# Designing a minibinder against dynein light chain

The surface of dynein light chain covered by this binder consisted of a helix rich in charged residues, the β-strands beside it, and their connecting loops. The strands offered backbone hydrogen-bonding groups and a mixture of aliphatic, aromatic and polar side chains.

Target sequence: MDTKDAPTSGTPSDVGVTTATPPKATIKNVDMSEEMQQESIEIAIKAMEQFQIEKDIAAHCKREFDKKYGPTWHVVVGKNFGSYVTHETKHFIYFYVGPLALLIWKS

Starting binder, 72 residues: EEEEEEVEAEEEDLLIEVFLRNGDRVAALISKGTRVRLRFSNGYLIIFMKSPTNRITIFTVSNVKRVRILPV

A model of the two together, with the target as the first chain:
């Protein structure tokens, strides 16, 4: 069933896509448990499914993190920003989902 | 032609929206209690954030058209 090369036949296949392919997540910098890393990615993907505007995505992510892990989380979402962490933080992740960059950290 | 602004998200969370000249946006949702300083010069925006526990996070945005800051 797995036809990774189906695309070559001018098919609908990219495909073989009998299933949706989730957007690619790429972690750029992190200081956070693996559980929280995975949760960050999942929450971001869900936010991007529901919202298209960066502020709404950021608000959703912040709300979910505050709810699950307690206040006080901060979120930055956008396509073109640089990030530097100049102080030790134990709850920090900077990652991409597709073209969108997200920075999530707890103060 | 530089600007500097300091804002504290004291009682409410803070939304900072940065609008880029190419039409892209960056949005920051910052918890109350965080001290924020913005420095804007030559189309560059630097945002310094200091938590009550003195953790410092800096992010930068280039090609900035304008910034909007709202309590939320």
């Amino acid at each position: 069933m797995d036809t990774k090369d189906a695309p070559t036949s001018g098919t609908p296949s990219d495909v073989g896509v009998t299933t949706a392919t989730p957007p690619k997540a790429t972690i750029k910098n992190v200081d956070m448990s693996e559980e929280m890393q995975q949760e960050s990615i999942e929450i971001a993907i869900k936010a991007m499914e529901q919202f298209q505007i960066e502020k709404d995505i950021a608000a959703h992510c912040k709300r979910e993190f505050d709810k699950k892990y307690g206040p006080t989380w901060h979120v930055v979402v956008g396509k073109n920003f640089g990030s530097y962490v100049t102080h030790e933080t134990k709850h920090f992740i900077y990652f991409y989902v597709g073209p969108l960059a997200l920075l999530i950290w707890k103060s | 032609e530089e600007e500097e602004e300091e804002v504290e998200a004291e009682e409410e969370d803070l939304l900072i929206e940065v609008f880029l000249r190419n039409g892209d946006r960056v949005a920051a949702l910052i918890s109350k209690g965080t001290r924020v300083r913005l420095r804007f010069s030559n189309g560059y925006l630097i945002i310094f954030m200091k938590s009550p526990t003195n953790r410092i996070t800096i992010f930068t945005v280039s090609n900035v058209k304008r910034v909007r800051i709202l309590p939320v």

At the start, binder strand 3 paired with target Val75 and Val77, while binder strand 6 paired with target Gly82, Tyr84 and Thr86. Binder strand 2 rested against the helix.

All structures and effects on binding described here were computed, not measured. Each variant introduced replacements into the baseline, meaning the best binder design up to that point.

## Arg55 to Asp

Binder Arg55, in strand 6, lay against target Glu88. Replacing it with Asp was predicted to be very harmful. The variant had no reliable bound arrangement, so its contacts could not be read. A likely cause was repulsion, since a negative side chain had replaced a positive one beside a glutamate.

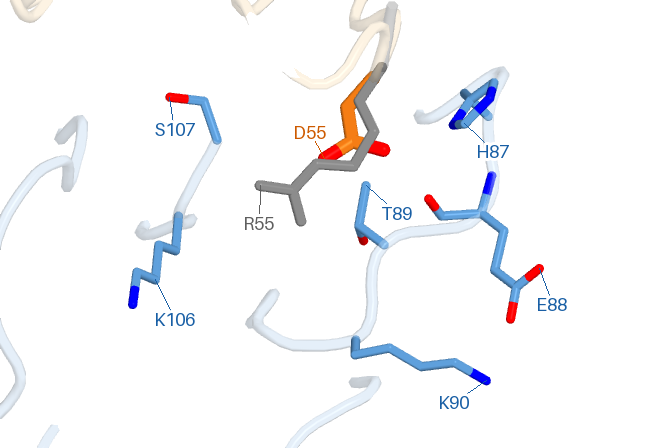
Arg55 to Asp overlaid on the baseline pose, with the old side chain gray, the new one orange, and target residues, including His87, Glu88 and Ser107, blue. Dashes in these pictures mark polar contacts in a single prediction; the text goes by what most predictions agree on, which may be fewer bonds.

## Leu29 to Lys, Arg55 to Glu, Thr57 to Asp, Val61 to Ala

Binder Leu29 nestled against target Ala58, Ala59 and Lys62, and Arg55 against target Glu88. Binder Thr57 hydrogen-bonded to target Trp105, while Val61 grazed target Asp-free loop residues Asn80 and Phe81.

Together, the replacements were predicted to do severe harm, and the binder could not be placed with confidence. The charge reversal at 55 may have been enough, although new charges at the packed positions 29 and 57 were also suspect.

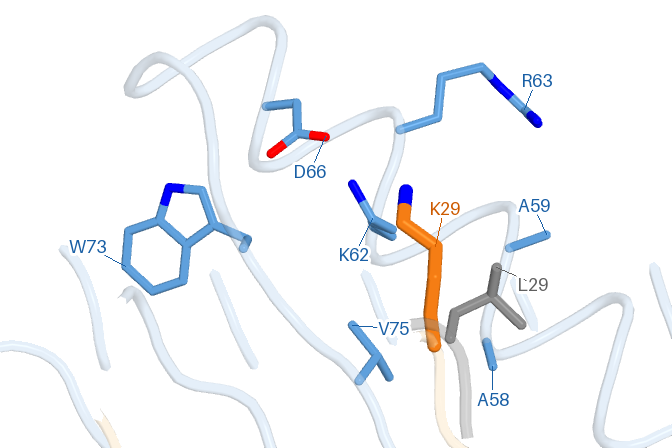
Leu29 to Lys overlaid on the baseline pose, near target Ala58, Ala59 and Lys62.

## Ala27 to Val, Ser51 to Gly, Arg55 to Glu, Thr60 to Ser

Binder Ala27 sat against target Glu54 and Lys55, its backbone paired with target Val77. Binder Ser51 brushed target Ser107, Arg55 met target Glu88, and Thr60 paired with target Gly82.

The prediction was strongly harmful, with no dependable structure for the complex. An acid at 55 was again a plausible cause, and the branched valine might also have crowded the helix.

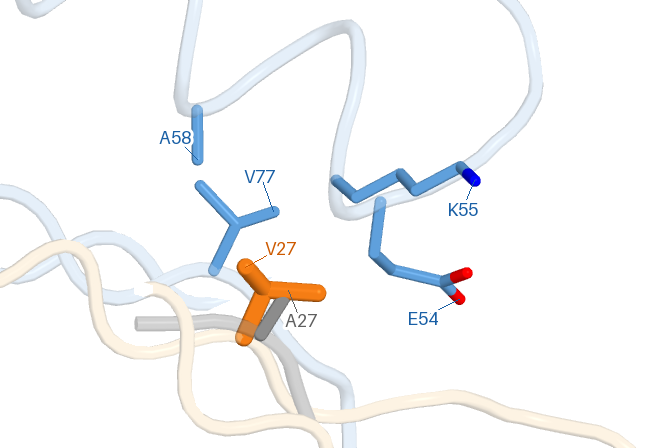
Ala27 to Val overlaid on the baseline pose, beside target Glu54, Lys55 and Val77.

## Asp13 to Gln, Thr57 to Phe, Thr60 to Tyr, Val61 to His

Binder Asp13 formed a salt bridge with target Lys62. In strand 6, Thr57 bonded to target Trp105, Thr60 paired with target Gly82, and Val61 lightly met target Asn80 and Phe81.

This combination was predicted to be very harmful and left the binding mode uncertain. Removing the salt bridge or loading the pairing strand with bulky rings could each have contributed.

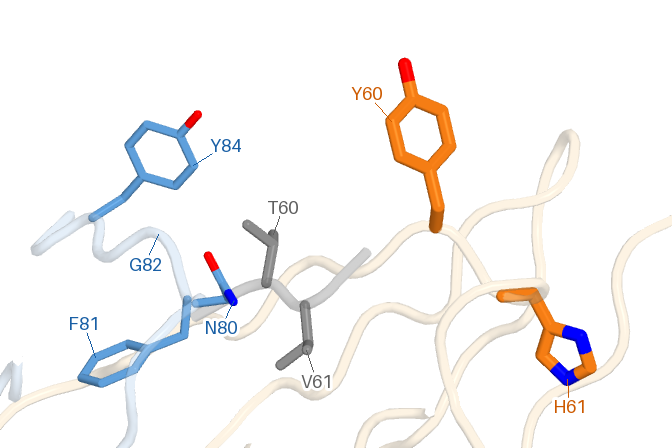
Thr60 to Tyr and Val61 to His overlaid on the baseline pose, near target Asn80, Phe81, Gly82 and Tyr84.

## Arg25 to Lys, Ala27 to Val

In binder strand 3, Arg25 skimmed target Ile53, Glu54 and the stretch from Val77 to Lys79, while Ala27 fitted against target Glu54 and Lys55.

Although chemically modest, the pair was predicted to be severely harmful, and no trustworthy contacts emerged. The recurrence of valine suggested limited room at 27, but its effect could not be separated from that of the lysine.

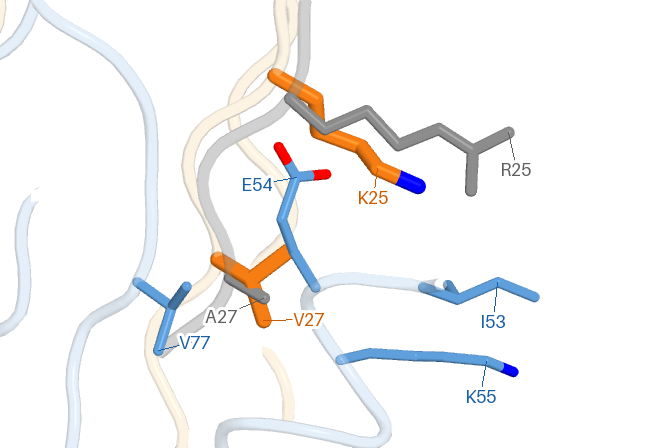
Ala27 to Val and Arg25 to Lys, with target Ile53, Glu54, Lys55 and Val77.

## Leu15 to Glu, Asn22 to Arg, Leu29 to Asp, Phe59 to Arg

Binder Leu15 leaned on target Lys55, Asn22 just reached target Asn80, and Leu29 covered target Ala58, Ala59 and Lys62. Binder Phe59 lay on target Val76, Phe81 and Ser83.

Great harm was predicted, and the binder found no convincing position. Hydrophobic contact residues had become charged, and shielding charges from water is costly. That probably mattered, though no single replacement could be blamed.

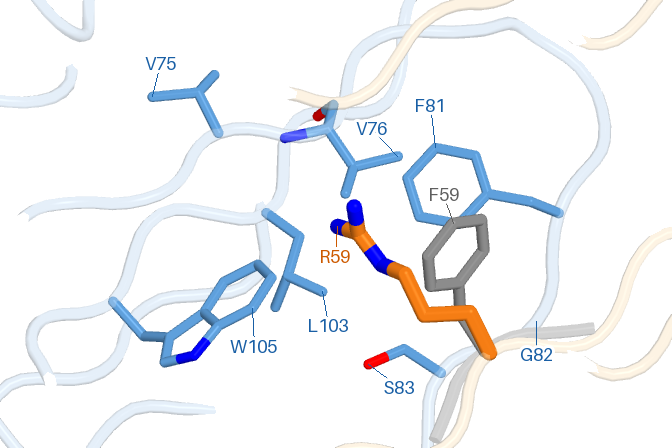
Phe59 to Arg overlaid on the baseline pose, among target Val76, Phe81 and Ser83.

## Leu29 to Met, Ile56 to Asp

Binder Leu29 contacted target Ala58, Ala59 and Lys62 and paired through its backbone with target Val75. The backbone of binder Ile56 hydrogen-bonded to target Thr86.

The two replacements were predicted to be helpful, and both entered the baseline. Met29 kept the leucine's contacts, whereas Asp56 only grazed target Thr86 and His87. Flexible, nonpolar methionine may have fitted the helix more comfortably, but the contacts did not explain the gain, and neither replacement was tested alone.

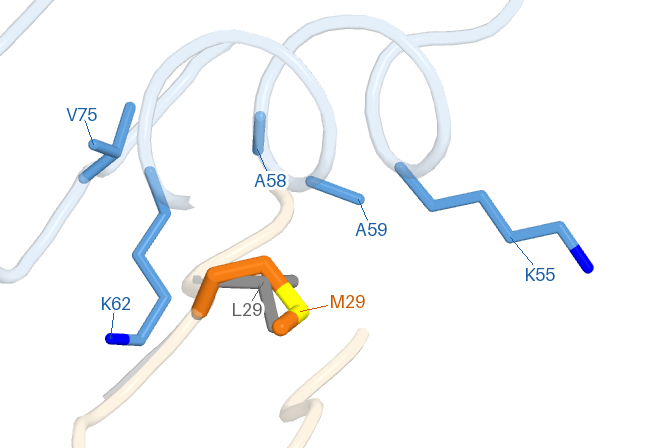
Leu29 to Met, with target Ala58, Ala59, Lys62 and Val75.

## Arg25 to Lys, Met29 to Lys

Binder Arg25 made only glancing contacts around target Glu54 and Lys79, while Met29 rested on target Ala58, Ala59 and Lys62.

Lysine at both positions was predicted to be highly harmful, leaving no reliable docking. Lysine resembles methionine in shape, but its charge probably suited neither the alanines nor target Lys62. Lys25 had also appeared in an earlier harmful variant and could have shared responsibility.

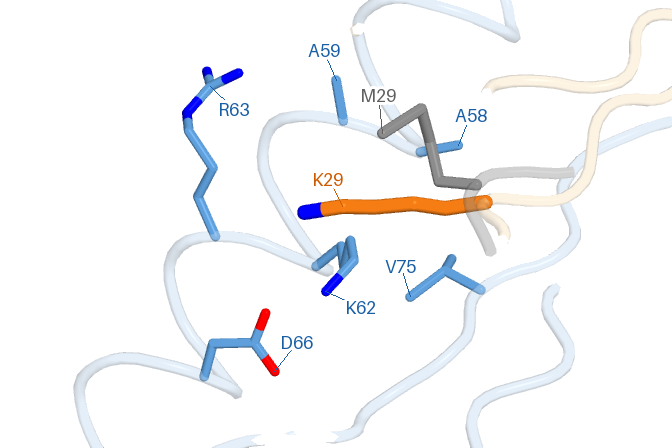
Met29 to Lys overlaid on the baseline pose, facing target Ala58, Ala59 and Lys62.

## Phe59 to Ile

In the current baseline, binder Phe59 touched target Val76 and Ser83. Isoleucine was predicted to be helpful here and was carried forward.

Ile59 kept those contacts and also reached target Phe81. Elsewhere, binder Arg55 regained contact with target Glu88, while binder Ile30 left target His74 and binder Ser31 lost its hydrogen bonds to target Lys62 and Trp73. A compact, β-branched side chain favors strand geometry and may have fitted this largely hydrophobic patch better than a ring.

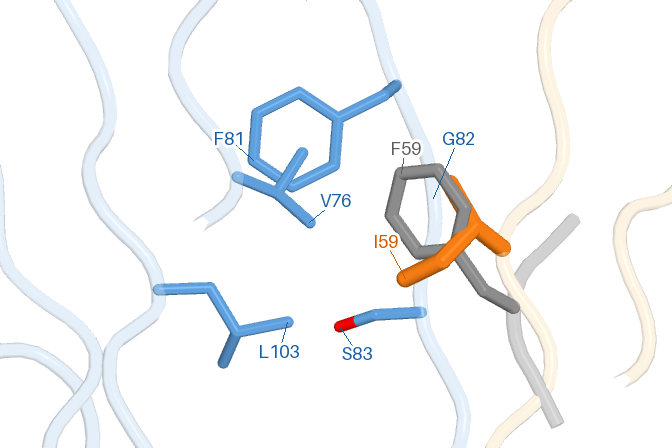
Phe59 to Ile, with target Val76, Phe81, Ser83 and Leu103.

## Asp13 to Glu, Leu20 to Phe, Ala27 to Pro, Ile58 to Met

Binder Asp13 held the salt bridge to target Lys62, and Leu20 brushed target Asn80. Binder Ala27 and Ile58 paired with target Val77 and Tyr84, respectively.

The set was predicted to be very harmful, and the complex could not be modelled with confidence. Proline was a reasonable suspect because it lacks an amide hydrogen and fits poorly within most β-strands.

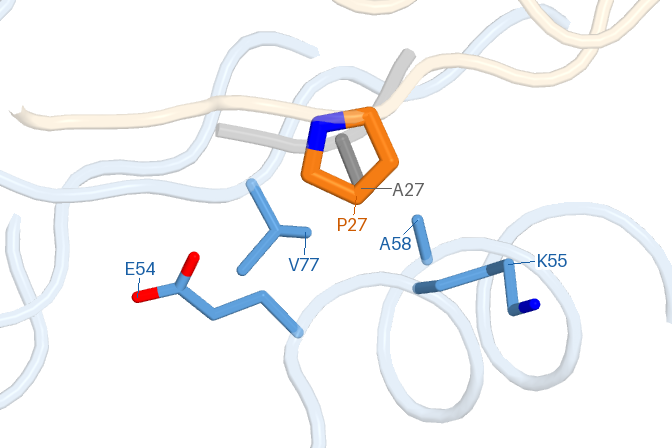
Ala27 to Pro, with target Glu54, Lys55, Ala58 and Val77.

## Arg25 to Lys, Ala28 to His, Met29 to Asp, Arg55 to Glu

Binder Arg25 sat loosely near target Glu54, and Ala28 near target Val75 and Val76. Binder Met29 covered the helix alanines, while Arg55 ran along target Thr86, His87 and Glu88.

Severe harm was predicted, with no clear bound geometry. Acids at 29 and 55 had both featured in harmful variants, so several penalties may have combined.

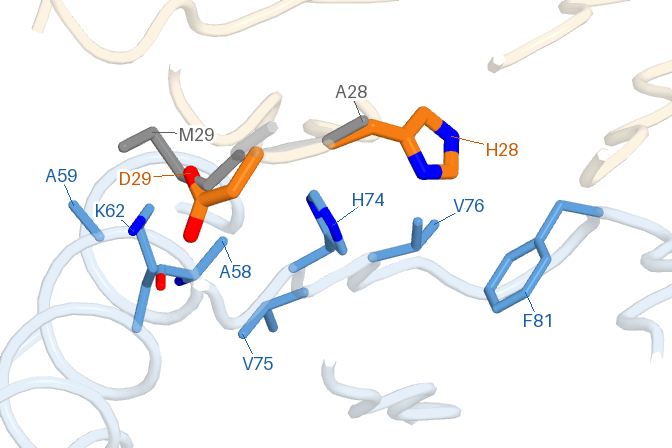
Met29 to Asp and Ala28 to His overlaid on the baseline pose, near target Ala58, Lys62, His74 and Val76.

## Ala28 to Arg

Binder Ala28 made only faint contact with target Val75 and Val76. Arginine alone was predicted to be very harmful, and the binder's placement became uncertain. Light contact need not mean spare room: a long, charged side chain probably could not be accommodated beside these nonpolar residues.

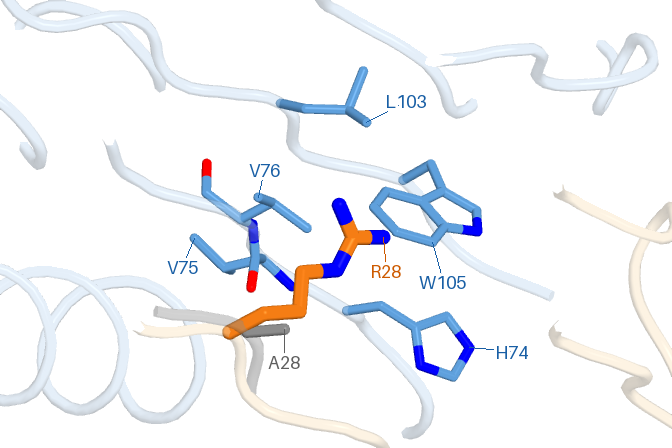
Ala28 to Arg overlaid on the baseline pose, near target His74, Val76, Leu103 and Trp105.

## Glu1 to Gly, Glu11 to Asp, Thr57 to Ser, Pro71 to Glu

Binder Thr57 lay against target Val85 and Trp105 and hydrogen-bonded to the latter. Binder Glu1, Glu11 and Pro71 had no consistent contact with the target.

This variant was predicted to be helpful, and all four replacements joined the baseline. Ser57 kept the packing but hydrogen-bonded to the backbone of target Thr86 instead, while binder Ile59 lost touch with target Phe81. The redirected bond may have secured strand 6. The other new residues still made no steady contact, but indirect contributions could not be excluded.

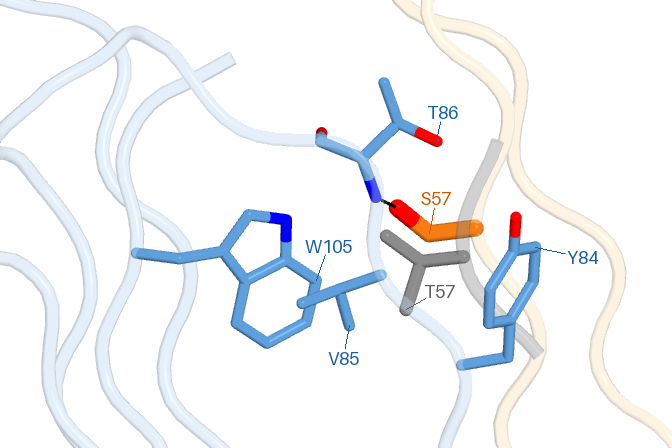
Thr57 to Ser, with target Tyr84, Val85, Thr86 and Trp105.

## Ala28 to Tyr, Asp56 to His

Binder Ala28 still grazed target Val75 and Val76, and Asp56 by now made backbone hydrogen bonds with target Thr86.

Replacing both was predicted to be harmful. Tyr28 settled against target Val76, and His56 preserved the backbone bonds, so the contacts offered no clear explanation. Crowding at 28 would have been consistent with the arginine and histidine variants there.

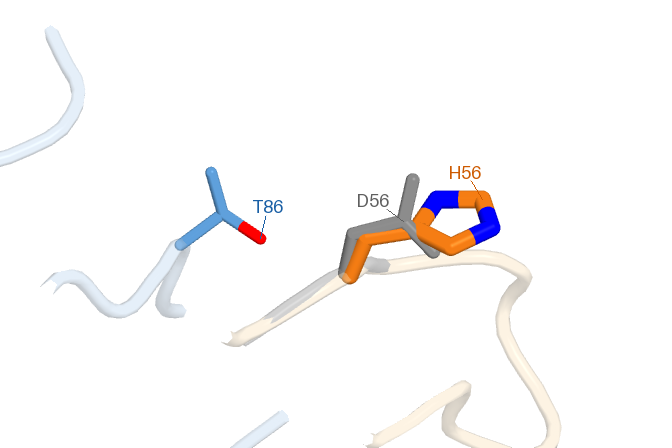
Asp56 to His beside target Thr86, with the baseline binder overlaid on the variant's pose.

## Ala27 to Pro, Val61 to Phe

Binder Ala27 touched target Glu54 and Lys55 and paired with target Val77, while Val61 scarcely reached target Asn80 and Phe81.

The pair was predicted to be very harmful, despite new contacts. Pro27 retained backbone bonding to target Val77, and Phe61 lay on target Val76, Phe81 and Ser83. Binder Leu20, Asp24 and Ile30 also gained contacts, while binder Glu17 and Ser51 lost theirs with target Lys55 and Ser107. These shifts did not explain so large a penalty, though strain from proline might have.

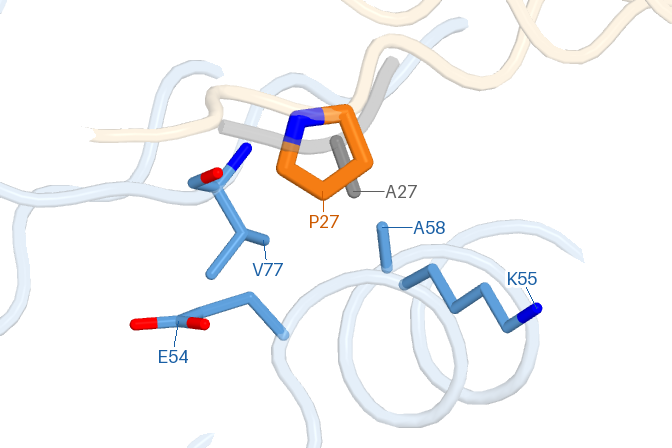
Ala27 to Pro, beside target Glu54, Lys55, Ala58 and Val77.

## Ser31 to Asp, Thr53 to His

Binder Ser31, in a loop, hydrogen-bonded to target Lys62, touched target Thr72 and bonded through its backbone to target His74. Binder Thr53 brushed target Ser107.

The replacements were predicted to be harmless but brought no gain, so the baseline stood. Asp31 formed a salt bridge with target Lys62 but also sat near target Asp66, and attraction and repulsion may have cancelled. His53 made no lasting contact, and binder Ser51 left target Ser107.

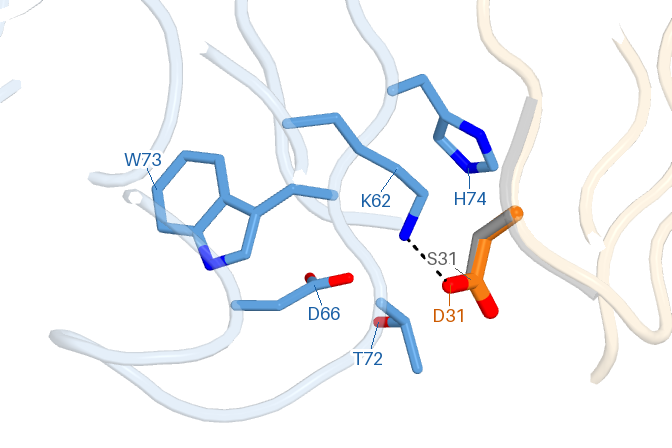
Ser31 to Asp, with target Lys62, Asp66, Thr72 and His74.

## The final design and what the target favored

The best design carried Glu1 to Gly, Glu11 to Asp, Leu29 to Met, Ile56 to Asp, Thr57 to Ser, Phe59 to Ile and Pro71 to Glu. It was predicted to be far better than the start, with a confidently modelled interface.

Final binder: GEEEEEVEAEDEDLLIEVFLRNGDRVAAMISKGTRVRLRFSNGYLIIFMKSPTNRDSIITVSNVKRVRILEV

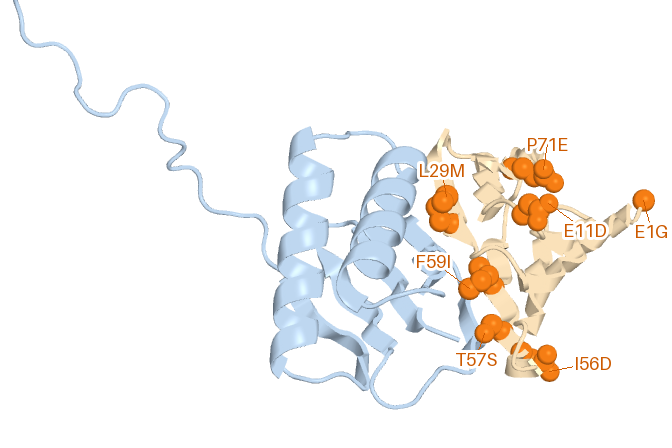
The final complex, with the target pale blue, the binder pale orange, and side chains that differ from the start as orange spheres.

The predictions favored a binder that paired strand 3 with target Val75 and Val77, and strand 6 with target Gly82, Tyr84 and Thr86. On that framework, they favored nonpolar side chains at binder positions 29 and 59: methionine against the helix alanines, and isoleucine over phenylalanine beside target Val76. The preferred design also kept small alanines at 27 and 28, a small hydroxyl side chain at 57 near target Trp105, arginine at 55 beside target Glu88, and aspartate at 13 opposite target Lys62.

The clearest things to avoid, each predicted to be very harmful alone, were aspartate at binder position 55 and arginine at 28. Combined replacements also argued, less directly, against charges at 29 or 59, valine or proline at 27, and bulky rings at 28 or 61.